# A minibinder against Arenimonas galactosyldiacylglycerol synthase

The target was galactosyldiacylglycerol synthase from Arenimonas, or possibly one domain of it.

Target sequence: MFRISLKGSRTTLGDIGEADLKILVDQFEEEHSNDRDYFVNADSLQLLVEAGISPDFADMLRIALANAGAGDGDGIDIVWQRV

Starting binder: SYTPEQAARVENFLRRYGRFMIETGMASKYRSIERSLKHPKVVLVLIDVYEKEVEAAQAKAAAAKQQ

Nothing was measured at the bench; every structure and every effect on binding was a model's prediction.

## The faces of helices 2 and 3

In the first trial, according to the model, the binder replacement S36->N probably lowered affinity relative to the starting design, which remained the baseline, meaning the best design so far. On helix 2, S36 had only grazed the target's F39, and asparagine merely brushed the target's F28 and F39. A larger polar group presumably had little to offer these aromatic rings.

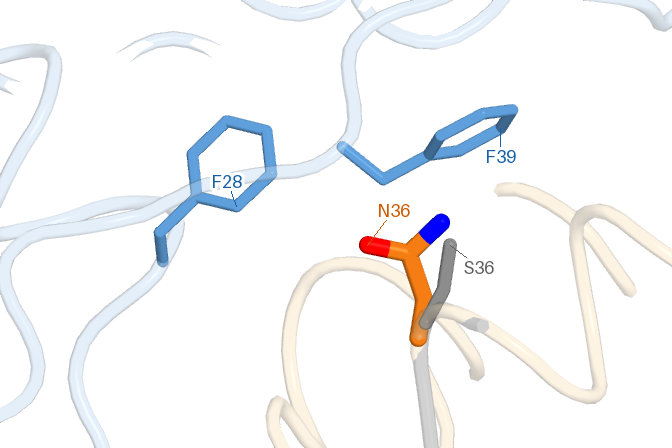
S36->N beside target F28 and F39, with the old side chain gray, the new one orange and target residues blue. These views use one predicted model apiece and draw its polar contacts as dashes; some don't hold up in repeat predictions, and the text doesn't count them.

Following V49->F on helix 3, the target was predicted to be bound less well than by the baseline. Valine had made only glancing contact with the target's D43, and the variant could not be placed reliably. A bulky ring may have fitted poorly beside that acid, but no contacts were available to confirm this.

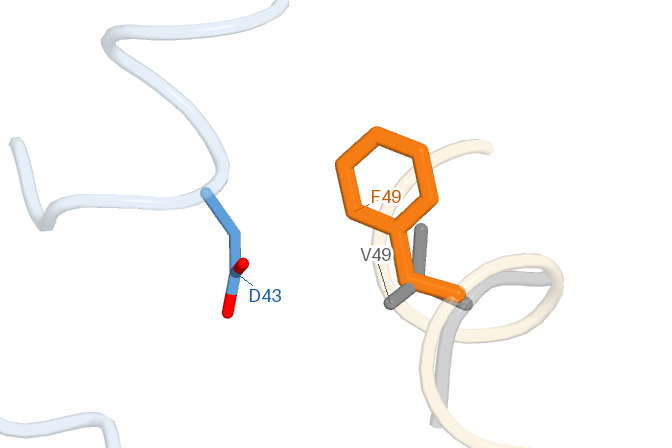
V49->F near target D43.

Computed against the baseline, K29->M on helix 2 with V42->T on helix 3 was strongly negative for binding. Lysine had formed a salt bridge with the target's D72, while valine had rested on the target's F28. No dependable complex emerged. The pair removed a charge and made a nonpolar contact more polar, and either could have been responsible.

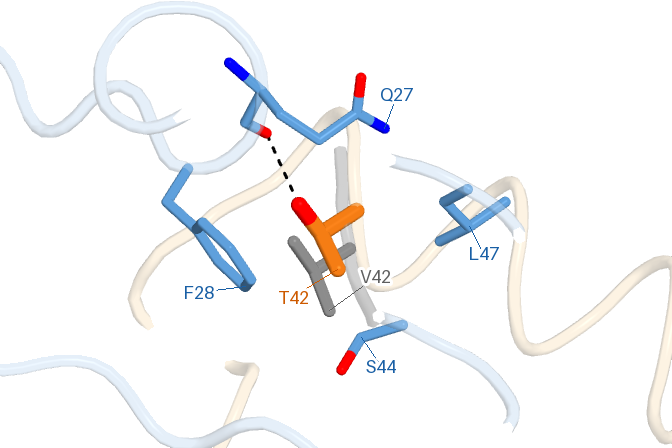
V42->T among target Q27, F28, S44 and L47.

The helix 2 replacement S28->Y was flagged for a possible large loss of predicted affinity. Serine had hydrogen-bonded to the backbone of the target's D72, and with tyrosine the binder found no convincing position. A residue so close to the target's main chain probably had little room for a ring.

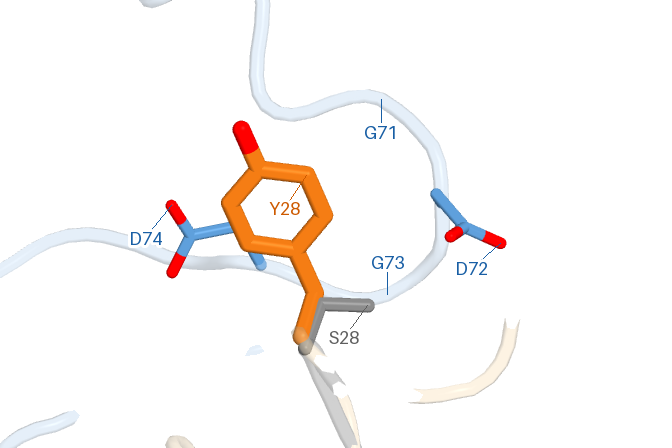
S28->Y beside target G71, D72, G73 and D74.

With Y50->F made on helix 3, binding was expected to be poorer. Tyrosine had hydrogen-bonded to the target's N41 and D43. Phenylalanine still lay against D43 but, lacking the hydroxyl, made neither bond. The binder also shifted, gaining some contacts while its K29 lost the salt bridge to the target's D72. The hydroxyl apparently helped to hold the binder in register.

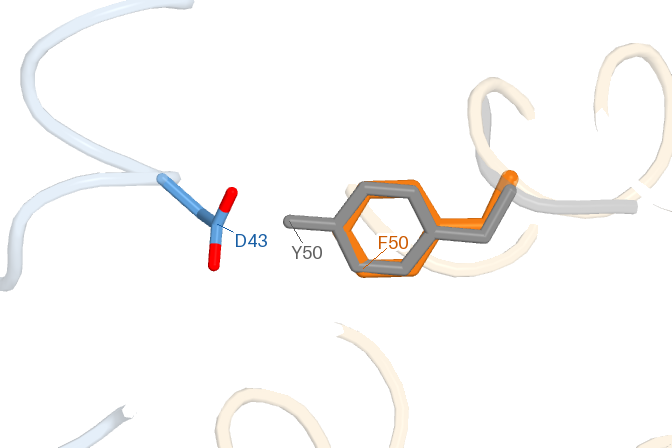
Y50->F near target D43, with the old binder laid onto the new pose.

Per the model, V45->Y on helix 3 probably raised affinity, and this variant became the baseline. Valine had touched only the target's L47, whereas tyrosine lay along Q46, L47 and E50 of that target helix and hydrogen-bonded to E50. The ring seemed to suit the nonpolar surface while delivering its hydroxyl to the acid. Nearby, the binder's K41 gained a hydrogen bond to the backbone of the target's D26.

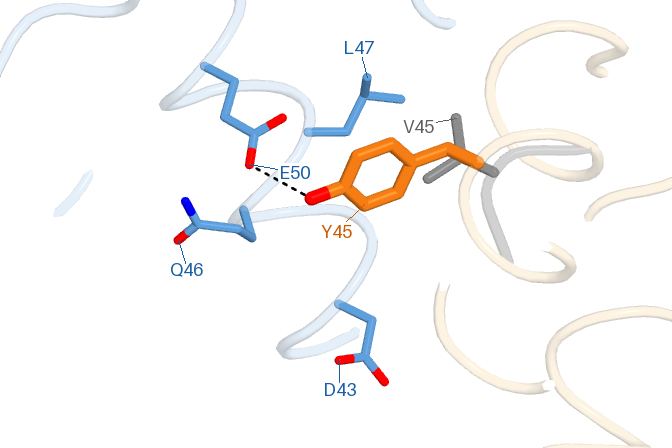
V45->Y beside target D43, Q46, L47 and E50.

After S28->G, the target was predicted to be bound about as well as by the new baseline, so serine stayed. Glycine gave up the hydrogen bond to the backbone of the target's D72, while the binder's R31 gained a salt bridge to the target's D74. Either the new bridge compensated, or small size mattered more here than the hydroxyl.

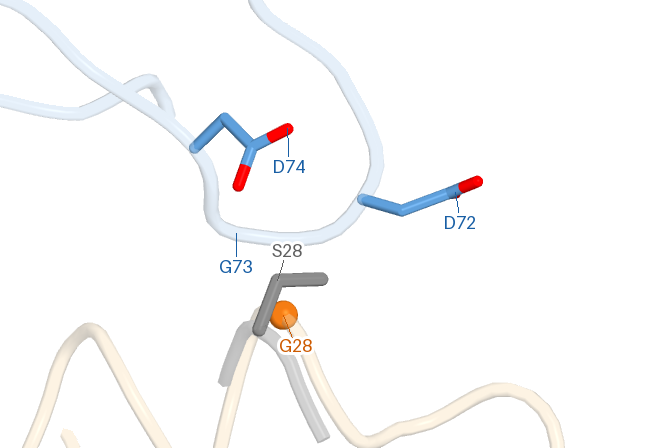
S28->G beside target D72, G73 and D74.

Compared with the baseline, L46->K on helix 3 was computed to be negative for binding. Leucine had nestled against the target's D43 and S44. Lysine hydrogen-bonded to the target's N41 and S44, but the binder's Y50 lost its own bond to N41, and its S32 left the target's F39. The new polar contacts seemed to come at the expense of existing ones.

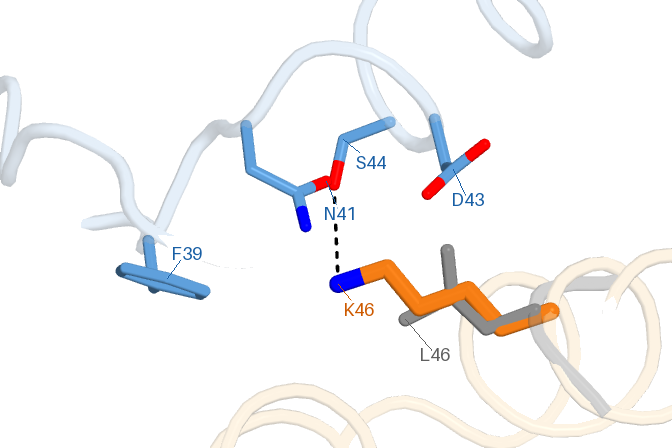
L46->K among target F39, N41, D43 and S44.

## The binder's loop and its flanking helices

The trial of R35->I on helix 2 with H39->E in the following loop raised a flag for a possible steep drop in modelled affinity. Arginine had lain on the target's F39 and paired with its D77, while histidine had contacted the target's F28 and E30. No reliable pose was found. Glutamate may have been repelled by E30, although this trial alone could not separate the replacements.

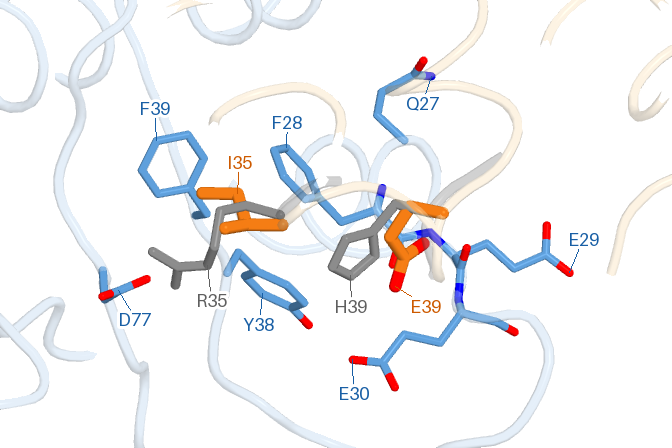
H39->E and R35->I near target F28, E30, F39 and D77, with the variant laid onto the earlier design's pose.

When S32->W on helix 2 was combined with Y50->S, binding was expected to be much poorer. The binder's S32 had touched the target's F39, and both original residues had hydrogen-bonded to the target's N41. The model could not settle on a complex. Crowding by tryptophan and the loss of tyrosine's reach were both plausible causes.

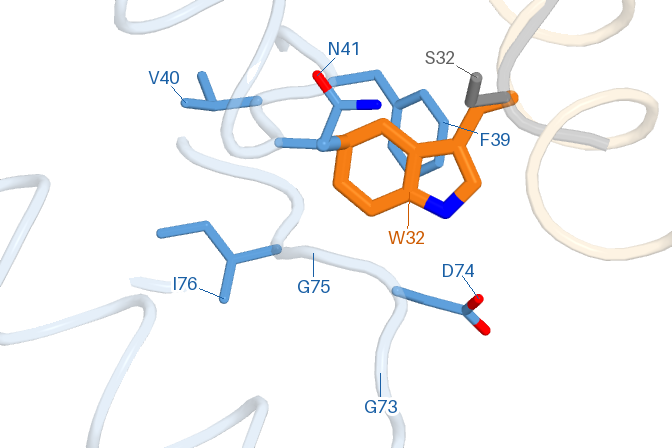
S32->W among target F39, N41, G73 and D74.

By the model's estimate, V42->W with Y50->S probably cut affinity sharply. Tryptophan kept valine's contacts with the target's F28 and L47 and added Q27 and S44, but serine at binder position 50 held no lasting contact. The binder shifted, and its S28 moved from the target's D72 and G73 to N41. Wider contact at one position evidently did not rescue the pair.

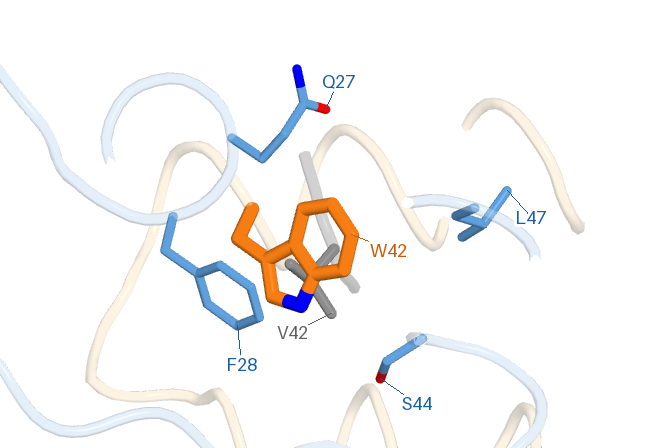
V42->W among target Q27, F28, S44 and L47.

Following K29->V and Y45->M, the target was predicted to be held far more weakly than by the baseline, and no trustworthy arrangement was found. Valine could not reproduce lysine's salt bridge to the target's D72, and methionine lacked the ring and hydroxyl that had engaged the target's Q46, L47 and E50. The share of each loss remained unknown.

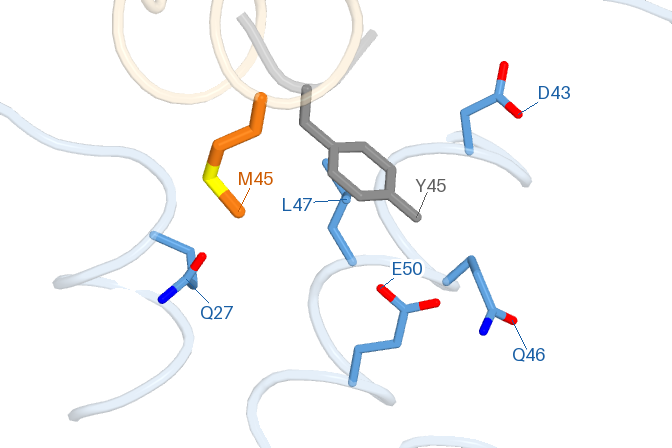
Y45->M near target Q46, L47 and E50.

Computed on its own against the baseline, R35->I was flat for binding and was not kept. Isoleucine preserved the contact with the target's F39 but lost the salt bridge to its D77, suggesting that covering the ring mattered more than the charge. This also implicated H39->E, alone or in combination, in the earlier loss.

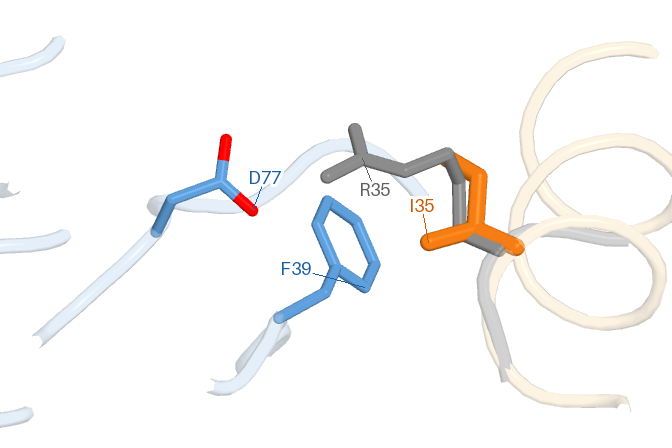
R35->I beside target F39 and D77.

The pair R35->D and V42->Y was flagged for a possible major loss of computed affinity, and its placement was uncertain. Aspartate put a negative charge where arginine had paired with the target's D77, which might cost more than simply removing the positive one. Tyrosine might also have crowded the target's F28 and L47, where valine had fitted.

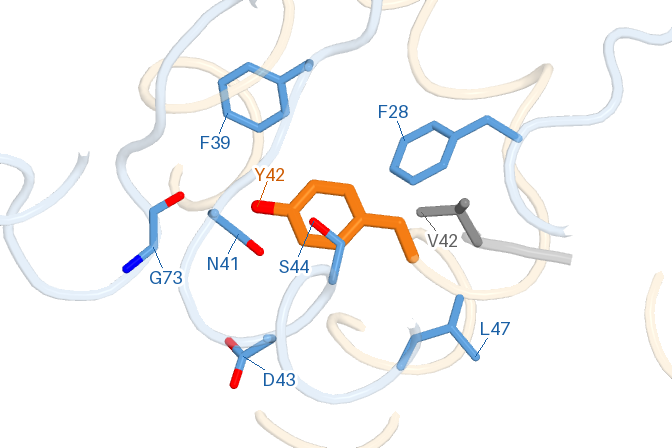
V42->Y near target F28, S44 and L47, with the variant laid onto the earlier design's pose.

With R35->I joined by the loop replacement K38->F, binding was expected to be far poorer. Lysine had formed salt bridges with the target's D35 and D37, and its backbone had hydrogen-bonded to that of the target's E31. The variant had no credible pose. Since R35->I alone was tolerated, the likely cause was an uncharged ring facing this acidic patch.

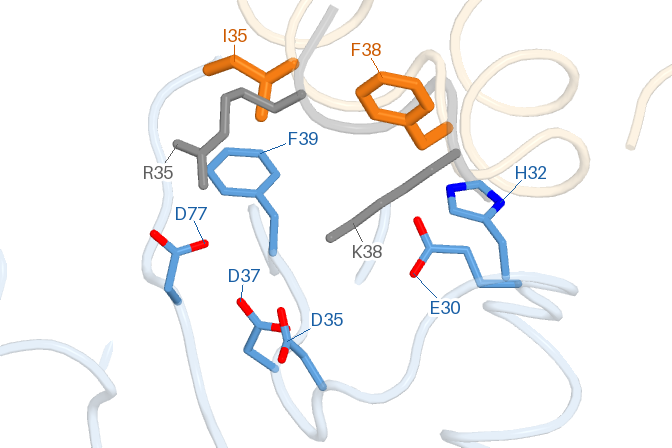
K38->F and R35->I near target E30, D35, D37, F39 and D77.

According to the model, S32->A with H39->K probably boosted affinity, and both replacements entered the baseline. Alanine stayed against the target's F39 without serine's hydrogen bond to N41. Lysine kept histidine's contacts with the target's F28 and E30, adding a salt bridge to E30 and a hydrogen bond to the backbone of the target's D37. The binder's R35 also gained a salt bridge to D37. Better charge matching was a plausible explanation, although neither replacement was tested alone.

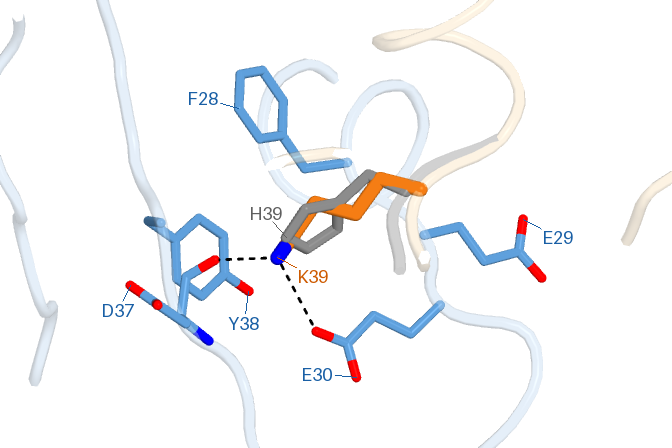
H39->K among target F28, E30 and D37.

## Around the target's N41 and G73

After Y50->H, the target was predicted to be bound less well than by this updated baseline. Histidine kept a hydrogen bond to the target's D43 but lost tyrosine's packing there and its bond to the target's N41. Taken with the phenylalanine result, this suggested that the site needed both tyrosine's length and its polar tip.

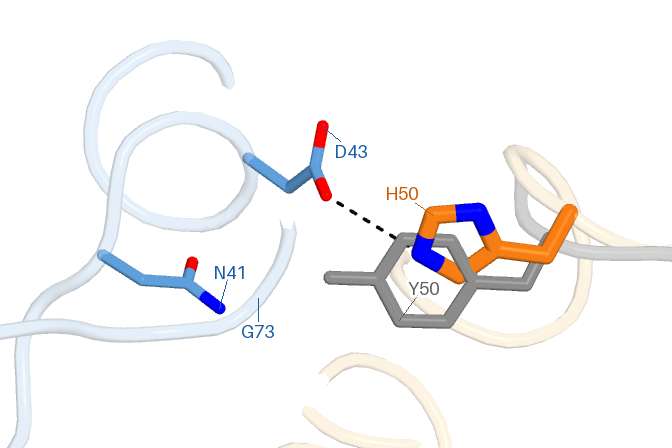
Y50->H near target N41, D43 and G73.

Set against the baseline, S28->Y with A32->T was computed to be strongly negative for binding. Tyrosine still touched the target's G73 but lost the backbone hydrogen bond that serine had by then formed there. Threonine made such a bond instead and kept alanine's contact with the target's F39, while the binder's R35 lost its bridge to the target's D37. These modest changes did not explain so large a drop, although S28->Y had already fared badly alone.

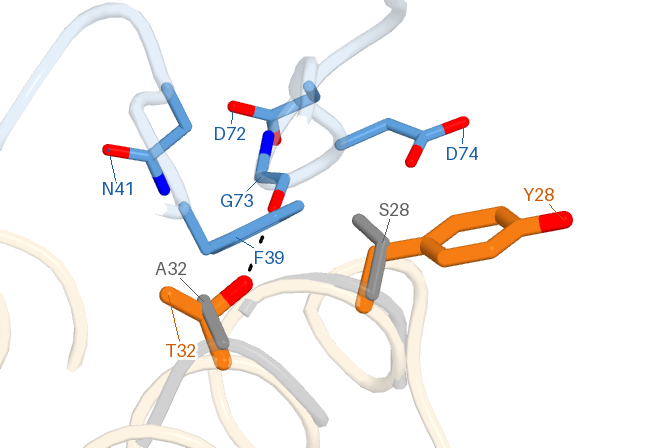
S28->Y and A32->T near target F39, N41, D72 and G73.

## The whole interface

The best design carried V45->Y, S32->A and H39->K. It was predicted to bind far better than the start, with a confidently modelled interface.

Final binder: SYTPEQAARVENFLRRYGRFMIETGMASKYRAIERSLKKPKVVLYLIDVYEKEVEAAQAKAAAAKQQ

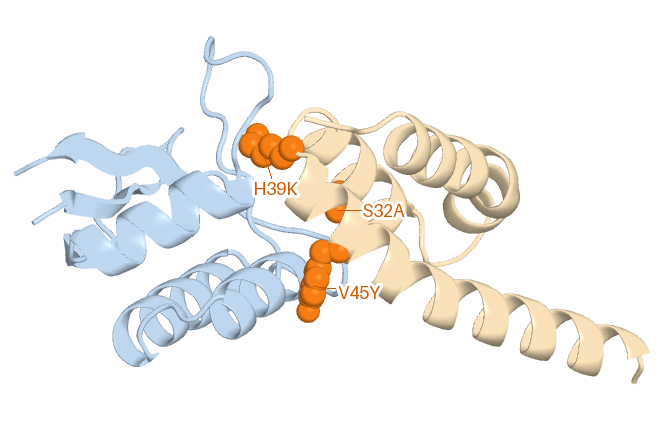
The final complex, with the target pale blue, the binder pale orange and side chains that differ from the start as orange spheres.

The predictions favored tyrosines at binder positions 45 and 50, the first lying across the target's L47 to reach E50, the second linking the target's N41 and D43. They also favored lysines at binder positions 38 and 39, near the acidic target loop bearing E30, D35 and D37, although that evidence came from paired replacements. Moderately sized nonpolar residues, the binder's V42 and L46, completed the helix 3 face. On helix 2, the preferred designs had small residues at 28 and 32, kept K29 beside the target's D72, and covered the target's F39 from position 35, where isoleucine served about as well as arginine.

The predictions disfavored aromatic bulk at binder positions 28 and 49, asparagine at 36, lysine at 46 and shorter substitutes for Y50. Less directly, paired replacements argued against large rings at binder positions 32, 38 and 42, and against acids at 35 or 39, where the target was already negatively charged.